# Reading a minibinder's interface with a Kazal-like protein

A phenylalanine on one of the target's helices, one turn from an arginine, offered a flat, greasy ring beside a positive charge. The target was a Kazal-like domain-containing protein from gastropods, and its partner was a 94-residue minibinder. All structures and binding outcomes here were computed, not measured.

Target sequence: MNRLILLGLAFTAVNCQFDGLFSSFYCSRALDKDCNNYSKHEECGQNGITYRNRCEYTQARCQGTQTDIAHYGPCTAGSHTNNTIPGFDGDQAALDFLCVQLSHETCPSTVDQVCASDNVTYQNLCEYEKQKCTHRDLHIQNSGVCA

Starting binder: SDEEERRAMIQKIILGLAFVLTPGSYDEDYADYFRTNPLTAEEVEEAKQILPVIKVLIEDMEARGIREDEVEYRALLIIYGKLSEAVQAYYRAQ

Structure prediction before any mutation:
């Protein structure tokens, strides 16, 4: 069966339901959280407000704020409208999620090497991803060892 | 376009569900999160609608040759597993 057809059918059939999940499932749980229990990891909204962490941003969205994140870090003068600052995207959201998971885990000893853009050979994806959490511009050059 | 819609859906799923599934505080054993924060009946029905979409996105990424080193792919796999387990736990408790 064509996976593009399956994706199209699933996307169409659930699009309305997905919006409901975003507003009820997600927000019900997000609004119950105490955002002071989360680490400070500031994000600047396109509205010029600095959110202490993703928890505060999420709660603001659930309470009606209609802004996206302009960049990581606090807002500075004019920074929320500065198009030269890298914007928020799915890779950054995925990395934030993954970095929280990694903070609770020891990497496995499995050898499945990757070469990163710093020309370091990491023993496996886990070790590379831990380094990327503190060096957000790091990326994979190739599988295996660096040349 | 369909590609822009696919990317937007991936980002919504990651942004929306990753935070809920990762408490990020002292109570951060996310394997137990749904034991102490079980899904409601309404949430289970919503999850059952979303899980096939996540699975199709994962399979589409695999068909495109997306490597397991892609952080969006890794995040969707974890989200799918956690949400699936939460639904299963709900029915086991019935």
């Amino acid at each position: 069966m064509n996976r593009l057809i399956l994706l199209g059918l699933a996307f169409t059939a659930v699009n309305c339901q997905f919006d409901g999940l975003f507003s009820s499932f997600y927000c019900s749980r997000a609004l119950d959280k105490d955002c002071n229990n989360y680490s400070k990891h500031e994000e600047c909204g396109q509205n010029g407000i600095t959110y202490r962490n993703r928890c505060e941003y999420t709660q603001a969205r659930c309470q009606g704020t209609q802004t996206d994140i302009a960049h990581y870090g606090p807002c500075t003068a004019g920074s929320h409208t500065n198009n030269t600052i890298p914007g928020f995207d799915g890779d950054q959201a995925a990395l934030d999620f993954l970095c929280v998971q990694l903070s609770h885990e020891t990497c496995p000893s499995t050898v499945d090497q990757v070469c990163a853009s710093d020309n370091v050979t990491y023993q496996n994806l886990c070790e590379y991803e831990k380094q990327k959490c503190t060096h957000r511009d790091l990326h994979i050059q190739n599988s295996g060892v660096c040349a | 376009s369909d590609e822009e819609e696919r990317r937007a859906m991936i980002q919504k799923i990651i942004l929306g569900l990753a935070f809920v599934l990762t408490p990020g505080s002292y109570d951060e054993d996310y394997a137990d999160y749904f034991r102490t924060n079980p899904l409601t009946a309404e949430e289970v029905e919503e999850a059952k609608q979303i899980l096939p979409v996540i699975k199709v996105l994962i399979e589409d990424m695999e068909a495109r040759g997306i490597r397991e080193d892609e952080v969006e792919y890794r995040a969707l796999l974890i989200i799918y597993g956690k949400l699936s387990e939460a639904v299963q736990a709900y029915y086991r408790a019935q």

Every edit was made in the binder, on the best version so far, called the working design. Edits came in groups, so none could claim an outcome alone.

## Design 1: F19L and E68D

Binder Phe19 lay against target Ala30, Lys33, Tyr38, Cys55 and Thr58, while binder Glu68 grazed target Leu125. The pair was predicted to leave complex formation about the same and was not kept. Leucine still reached target Tyr38, Cys55 and Thr58, suggesting that a smaller hydrophobe could serve here. The aspartate found no steady partner.

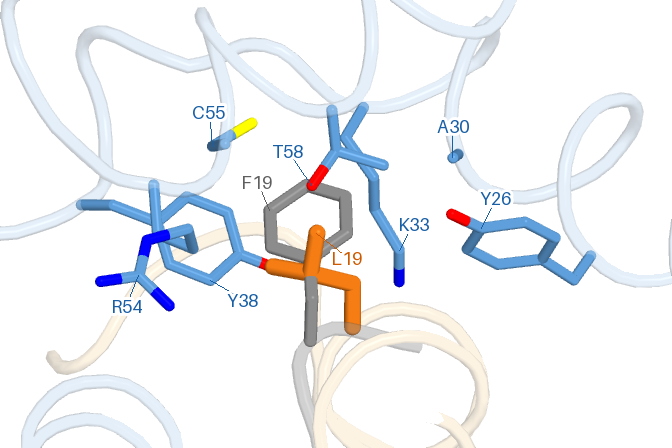
F19L near target Tyr38, Cys55 and Thr58, with the old side chain gray, the new one orange and target residues blue. The close-ups each come from a single predicted structure, whose polar contacts are dashed; the text counts only contacts that most of the models share.

## Design 2: E46N, D60L and E72D

Binder Glu46 hydrogen-bonded to target Ser24, Asp60 skimmed target Arg3 and Leu7, and Glu72 touched target Gly90 near Asp91. The edits were predicted to give an essentially unchanged binder and were dropped. Asparagine met target Phe25 and leucine met target Leu7, perhaps offsetting the lost hydrogen bond. The new aspartate still faced a like charge.

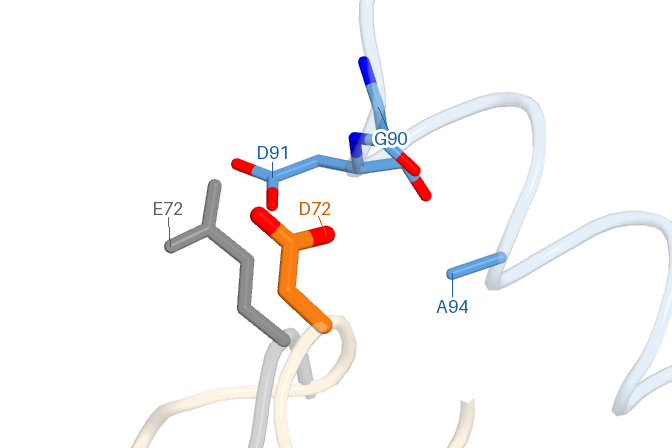
E72D beside target Gly90, Asp91 and Ala94.

## Design 3: G16H and E43Q

Binder Gly16 hardly reached target Phe22 and Tyr26. Binder Glu43 touched target Phe25 and formed a salt bridge with Arg29. Predicted affinity improved greatly, and this became the working design. Histidine rested on both target rings, probably filling space that glycine left empty. Glutamine gave up the salt bridge but lay along target Phe25 and Arg29 and hydrogen-bonded to Ser28.

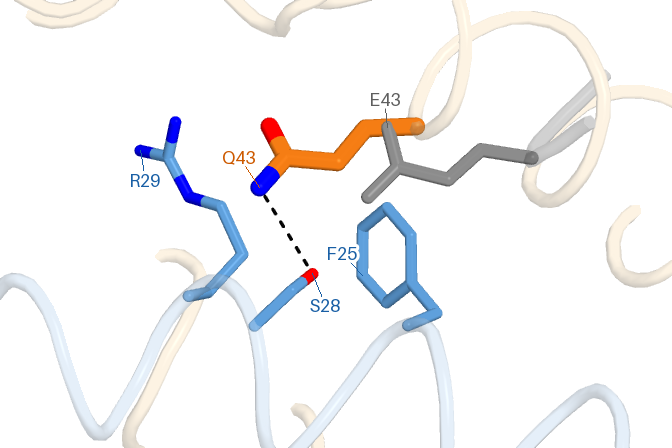
E43Q with target Phe25, Ser28 and Arg29.

## Design 4: M9K and V53I

Binder Met9 and Val53 both leaned on target Phe18. The prediction was that binding went up, and both edits were carried forward. Lysine touched target Asn15 and paired with Asp19, while isoleucine reached target Gln17. Binder Lys12 switched its salt bridge from target Asp19 to Asp68, near the like-charged Arg61. The additional charge pair may have helped.

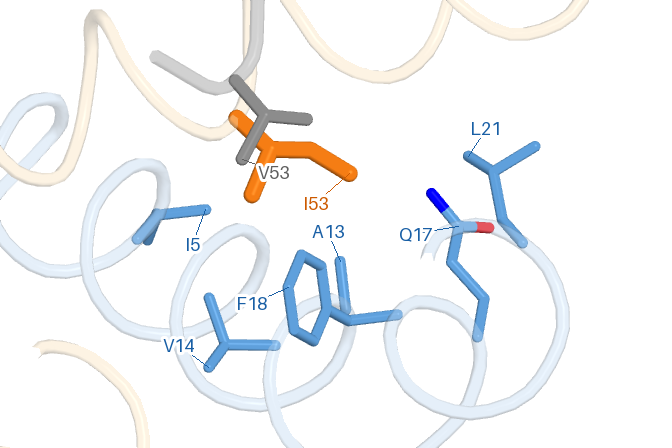
V53I near target Val14, Gln17 and Phe18.

## Design 5: I13V and A47S

Binder Ile13 rested on target Phe18, and Ala47 brushed target Phe25. With these edits the binder was expected to be much weaker, and they were discarded. Valine lost target Phe18 and only grazed Phe22, while serine remained marginal. One missing carbon may have loosened the fit against these rings.

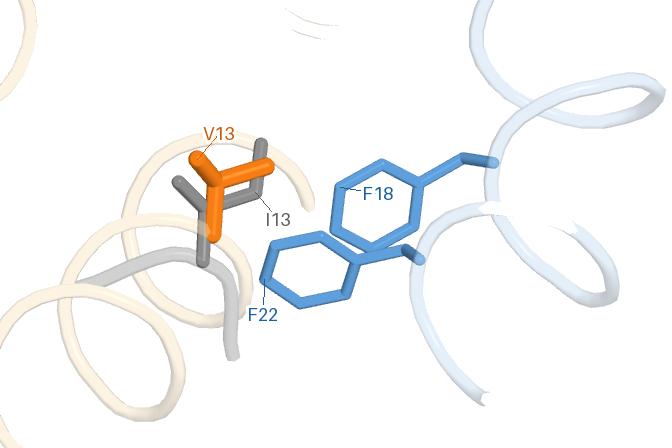
I13V beside target Phe18 and Phe22.

## Design 6: Y26T and Y30H

In a binder loop, Tyr26 touched target Asn36 and Asn37, and Tyr30 touched target His104. Modelled binding was severely impaired, so the working design stood. Neither replacement held a steady contact, and the binder adopted a different pose. The large rings may have helped position the loop.

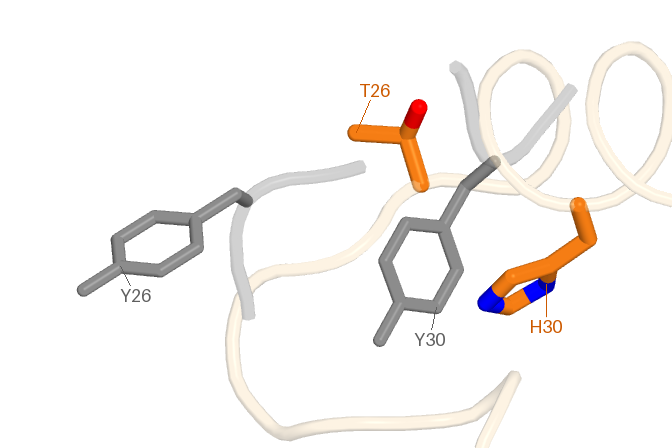
Y30H and Y26T, with the old binder laid onto the new pose and no target residue near enough to draw.

## Design 7: L21I and L39F

Binder Leu21 and Leu39 both contacted target Phe25, with Leu39 also reaching Arg29. The pair was predicted to strongly disfavor complex formation and was dropped. Phenylalanine kept both partners, but isoleucine had none. Branching nearer the backbone may have put the target's ring out of reach.

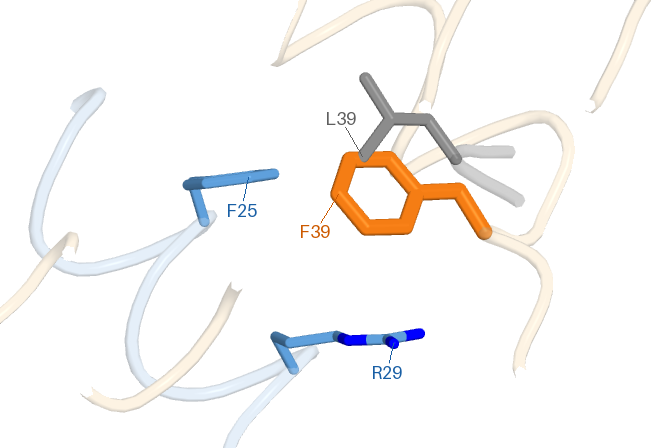
L39F against target Phe25 and Arg29.

## Design 8: L17F, Q43N and E46Q

Binder Leu17 touched target Phe22 and Phe25, and Gln43 engaged target Phe25, Ser28 and Arg29. Binder Glu46 lay along target Leu21, Ser24 and Phe25. The edits were predicted to make a far poorer binder and were not kept. The new phenylalanine and glutamine retained their partners, but asparagine lost target Ser28 and Arg29, probably because it was too short.

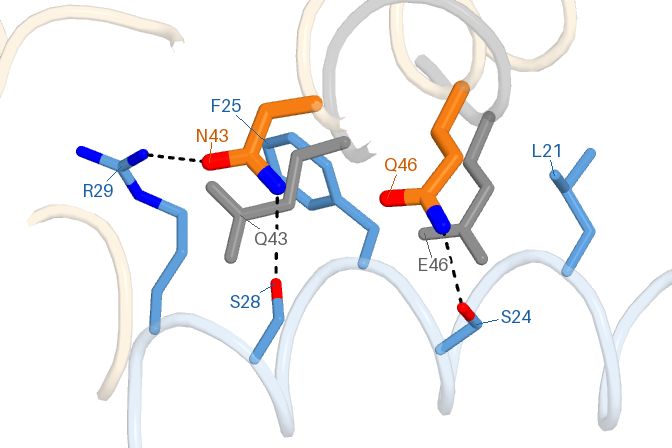
E46Q and Q43N near target Ser24, Phe25, Ser28 and Arg29.

## Design 9: Q11G and I78V

Binder Gln11 touched target Gly90, and Ile78 sat against target Phe97 and Gln101. Computed affinity was about unchanged, and the working design stayed. Glycine made only glancing contacts, while valine kept both partners. Both positions seemed to tolerate trimming.

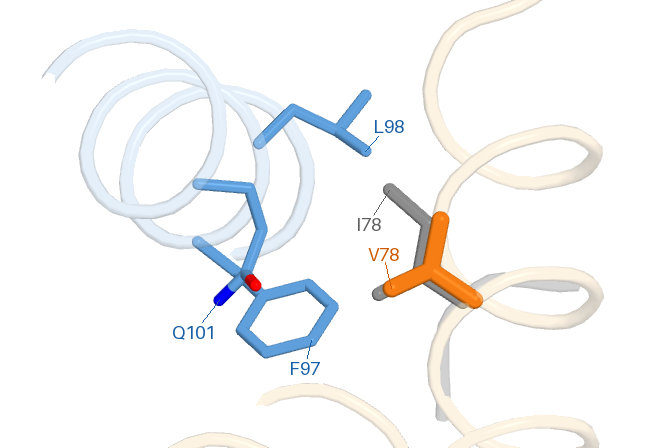
I78V beside target Phe97, Leu98 and Gln101.

## Design 10: P38D, D69L and K82S

The backbone of binder Pro38 hydrogen-bonded to target Arg29. Binder Asp69 touched target Leu125 and Ile140, and Lys82 hydrogen-bonded to target Gln101. Predicted binding went sharply down, and the edits were set aside. The new aspartate added a salt bridge to target Arg29, but leucine and serine lost their contacts and the pose shifted. One new charge pair apparently could not compensate.

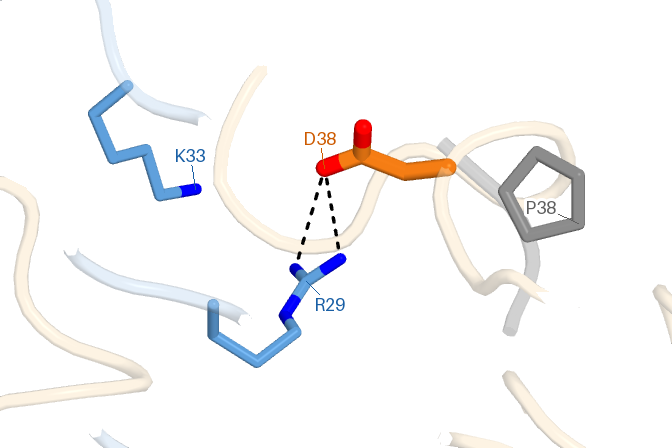
P38D near target Arg29 and Lys33.

## Design 11: F19Y and D69F

Binder Phe19 occupied its pocket, now also touching target Arg54, while binder Asp69 met target Leu125 and Ile140. The binder was expected to become weaker, so neither edit stayed. Tyrosine reached target Tyr26 but lost Ala30, Lys33 and Tyr38, perhaps to accommodate its hydroxyl. Phenylalanine at binder position 69, like leucine before it, found no steady partner.

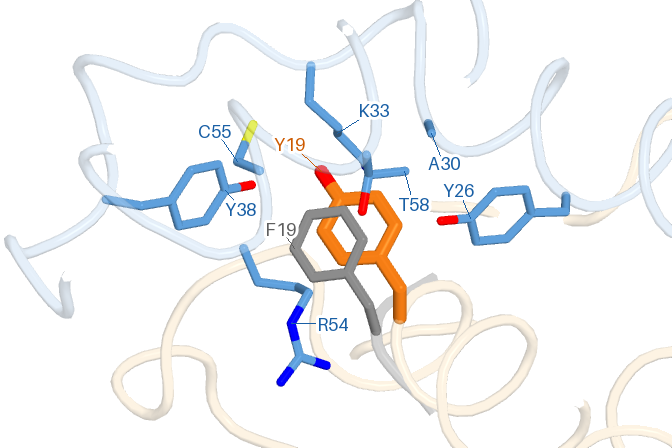
F19Y among target Tyr26, Tyr38, Arg54, Cys55 and Thr58.

## Design 12: V20L and V71I

Binder Val20 nestled against target Tyr26, Arg29 and Ala30, and Val71 against target Ala94 and Leu95. Modelled binding was impaired, and the pair was dropped. Leucine additionally reached target Lys33, but neighboring binder Phe19 lost target Ala30, and isoleucine lost target Leu95. The extra bulk may have disturbed an already close fit.

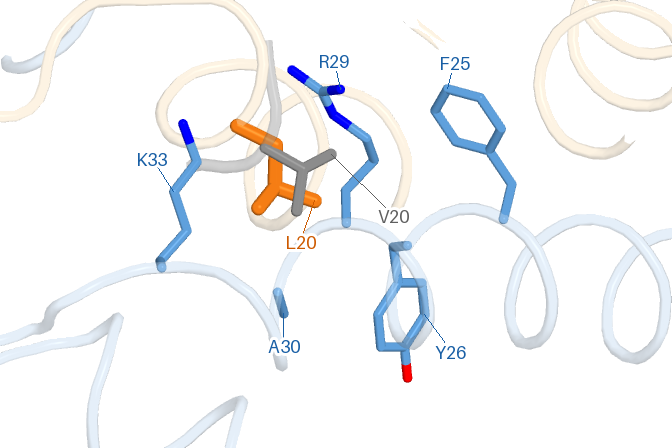
V20L near target Tyr26, Arg29, Ala30 and Lys33.

## Design 13: A18F and F34W

Binder Ala18 touched target Phe97, and Phe34 skimmed target Arg29. The edits were predicted to disfavor complex formation and were discarded. The new phenylalanine spread across target Phe97, Leu98 and Gln101, while tryptophan stayed peripheral. Contacts elsewhere disappeared, including binder Asp69 with target Ile140, so the added bulk may have nudged the partners apart.

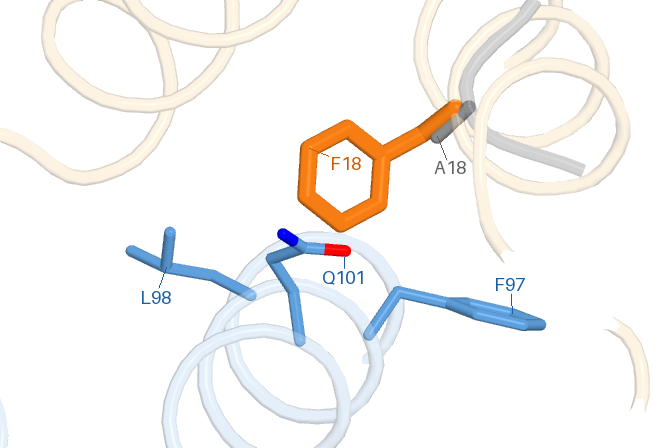
A18F against target Phe97, Leu98 and Gln101.

## Design 14: H16F and E46F

Binder His16 rested on target Tyr26. Binder Glu46 touched target Leu21 and Phe25 and hydrogen-bonded to Ser24. The predicted result was a far poorer binder, and the working design remained. The ring at position 16 gained target Phe22 and Ser23, while that at 46 lost Ser24. That bond alone seemed an insufficient explanation, since Design 2 lost it without a net penalty.

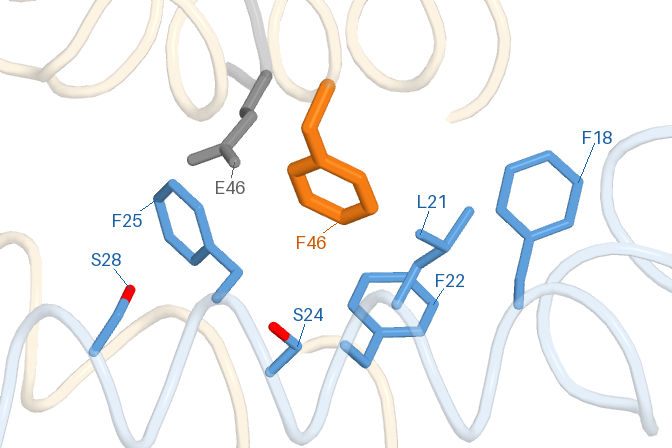
E46F near target Leu21, Ser24 and Phe25.

## Design 15: E46I and L57A

Binder Glu46 held the same partners, and binder Leu57 touched target Val14. Predicted affinity was greatly reduced, and neither edit was kept. The complex could not be modelled reliably, leaving no trustworthy contacts to explain the result.

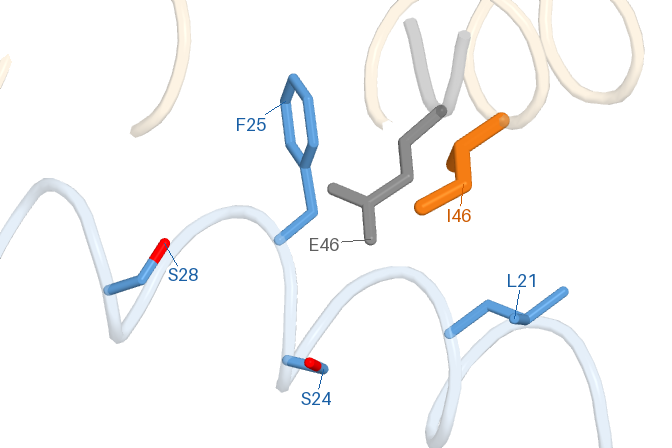
E46I with target Leu21, Ser24, Phe25 and Ser28.

## Design 16: L15F, S25T and E72L

Binder Leu15 touched target Arg54 and Phe88, Ser25 hydrogen-bonded to target Asn37 and Ser39, and Glu72 sat near target Asp91. Predicted binding went up, and all three edits entered the working design. Phenylalanine added target Tyr57 and Ala93, probably filling its pocket more fully. Leucine removed a like-charge clash, and binder Gln11 gained a hydrogen bond to target Asp91. These gains apparently outweighed threonine's loss of steady contacts.

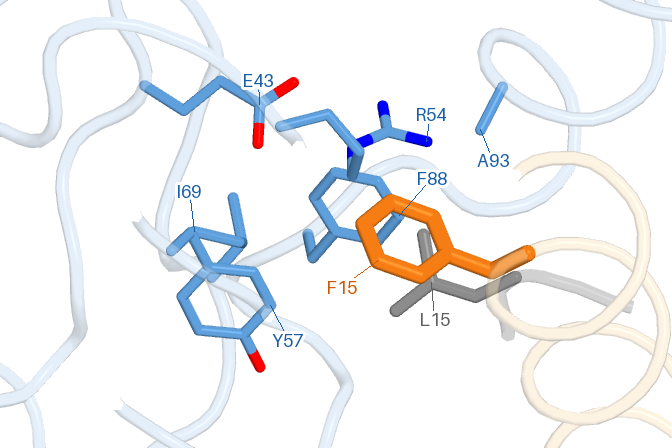
L15F among target Arg54, Tyr57, Phe88 and Ala93.

## Design 17: R7Q and T25F

Binder Arg7 formed a salt bridge with target Asp91, while Thr25 had no steady partner. The binder was expected to become weaker, and the edits were dropped. Phenylalanine reached target Asp96 and Phe97, but glutamine lost the bridge, and binder Glu59 lost another with target Arg3. The new packing probably did not repay those losses.

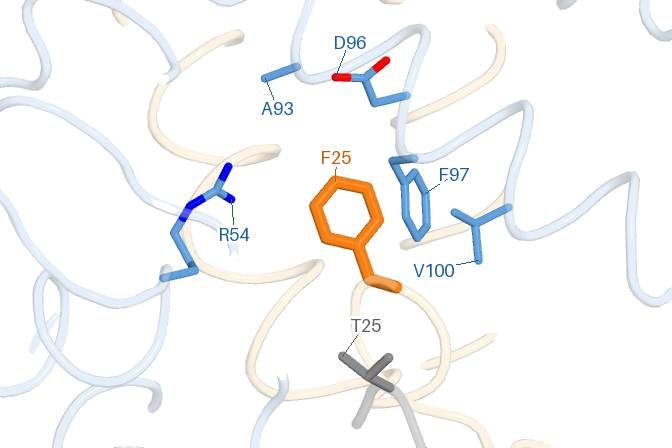
T25F near target Asp96 and Phe97, with the old binder laid onto the new pose.

## What the predictions favored

Design 16 was the best overall, carrying M9K, L15F, G16H, S25T, E43Q, V53I and E72L. It had a confidently modelled interface and was predicted to bind far better than the starting binder.

Final binder: SDEEERRAKIQKIIFHLAFVLTPGTYDEDYADYFRTNPLTAEQVEEAKQILPIIKVLIEDMEARGIREDEVLYRALLIIYGKLSEAVQAYYRAQ

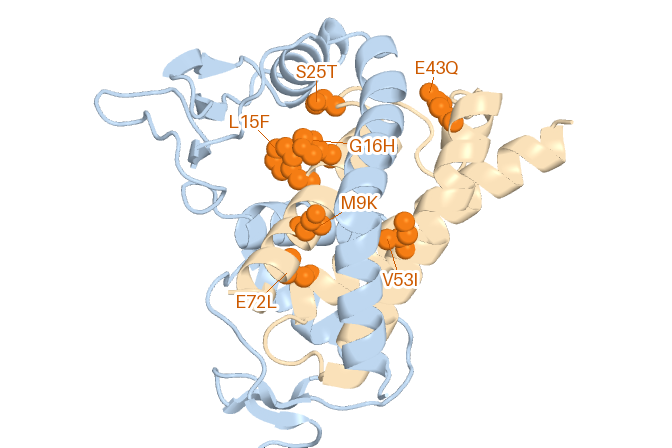
The final complex, with the target pale blue, the binder pale orange and side chains changed from the start as orange spheres.

The predictions favored close-fitting cover for the target's aromatic residues. Binder Ile13, His16, Leu17 and Leu21 covered target Phe18, Phe22, Phe25 and Tyr26. Binder Phe15 suited the pocket by target Tyr57 and Phe88, and position 19 accepted phenylalanine or leucine. Small side chains were preferred at binder positions 18 and 20.

Around that core, the favored binder had glutamine at 43 to reach target Ser28 and Arg29, and glutamate at 46 beside target Ser24. It placed positive charges at 7 and 9 opposite target Asp91 and Asp19, with no negative charge at 72.

Though no edit was tested alone, the predictions argued against shortening binder Ile13 or Gln43, replacing its loop tyrosines at 26 and 30, putting hydrophobes at 46 or 69, and adding bulk where the fit was already close.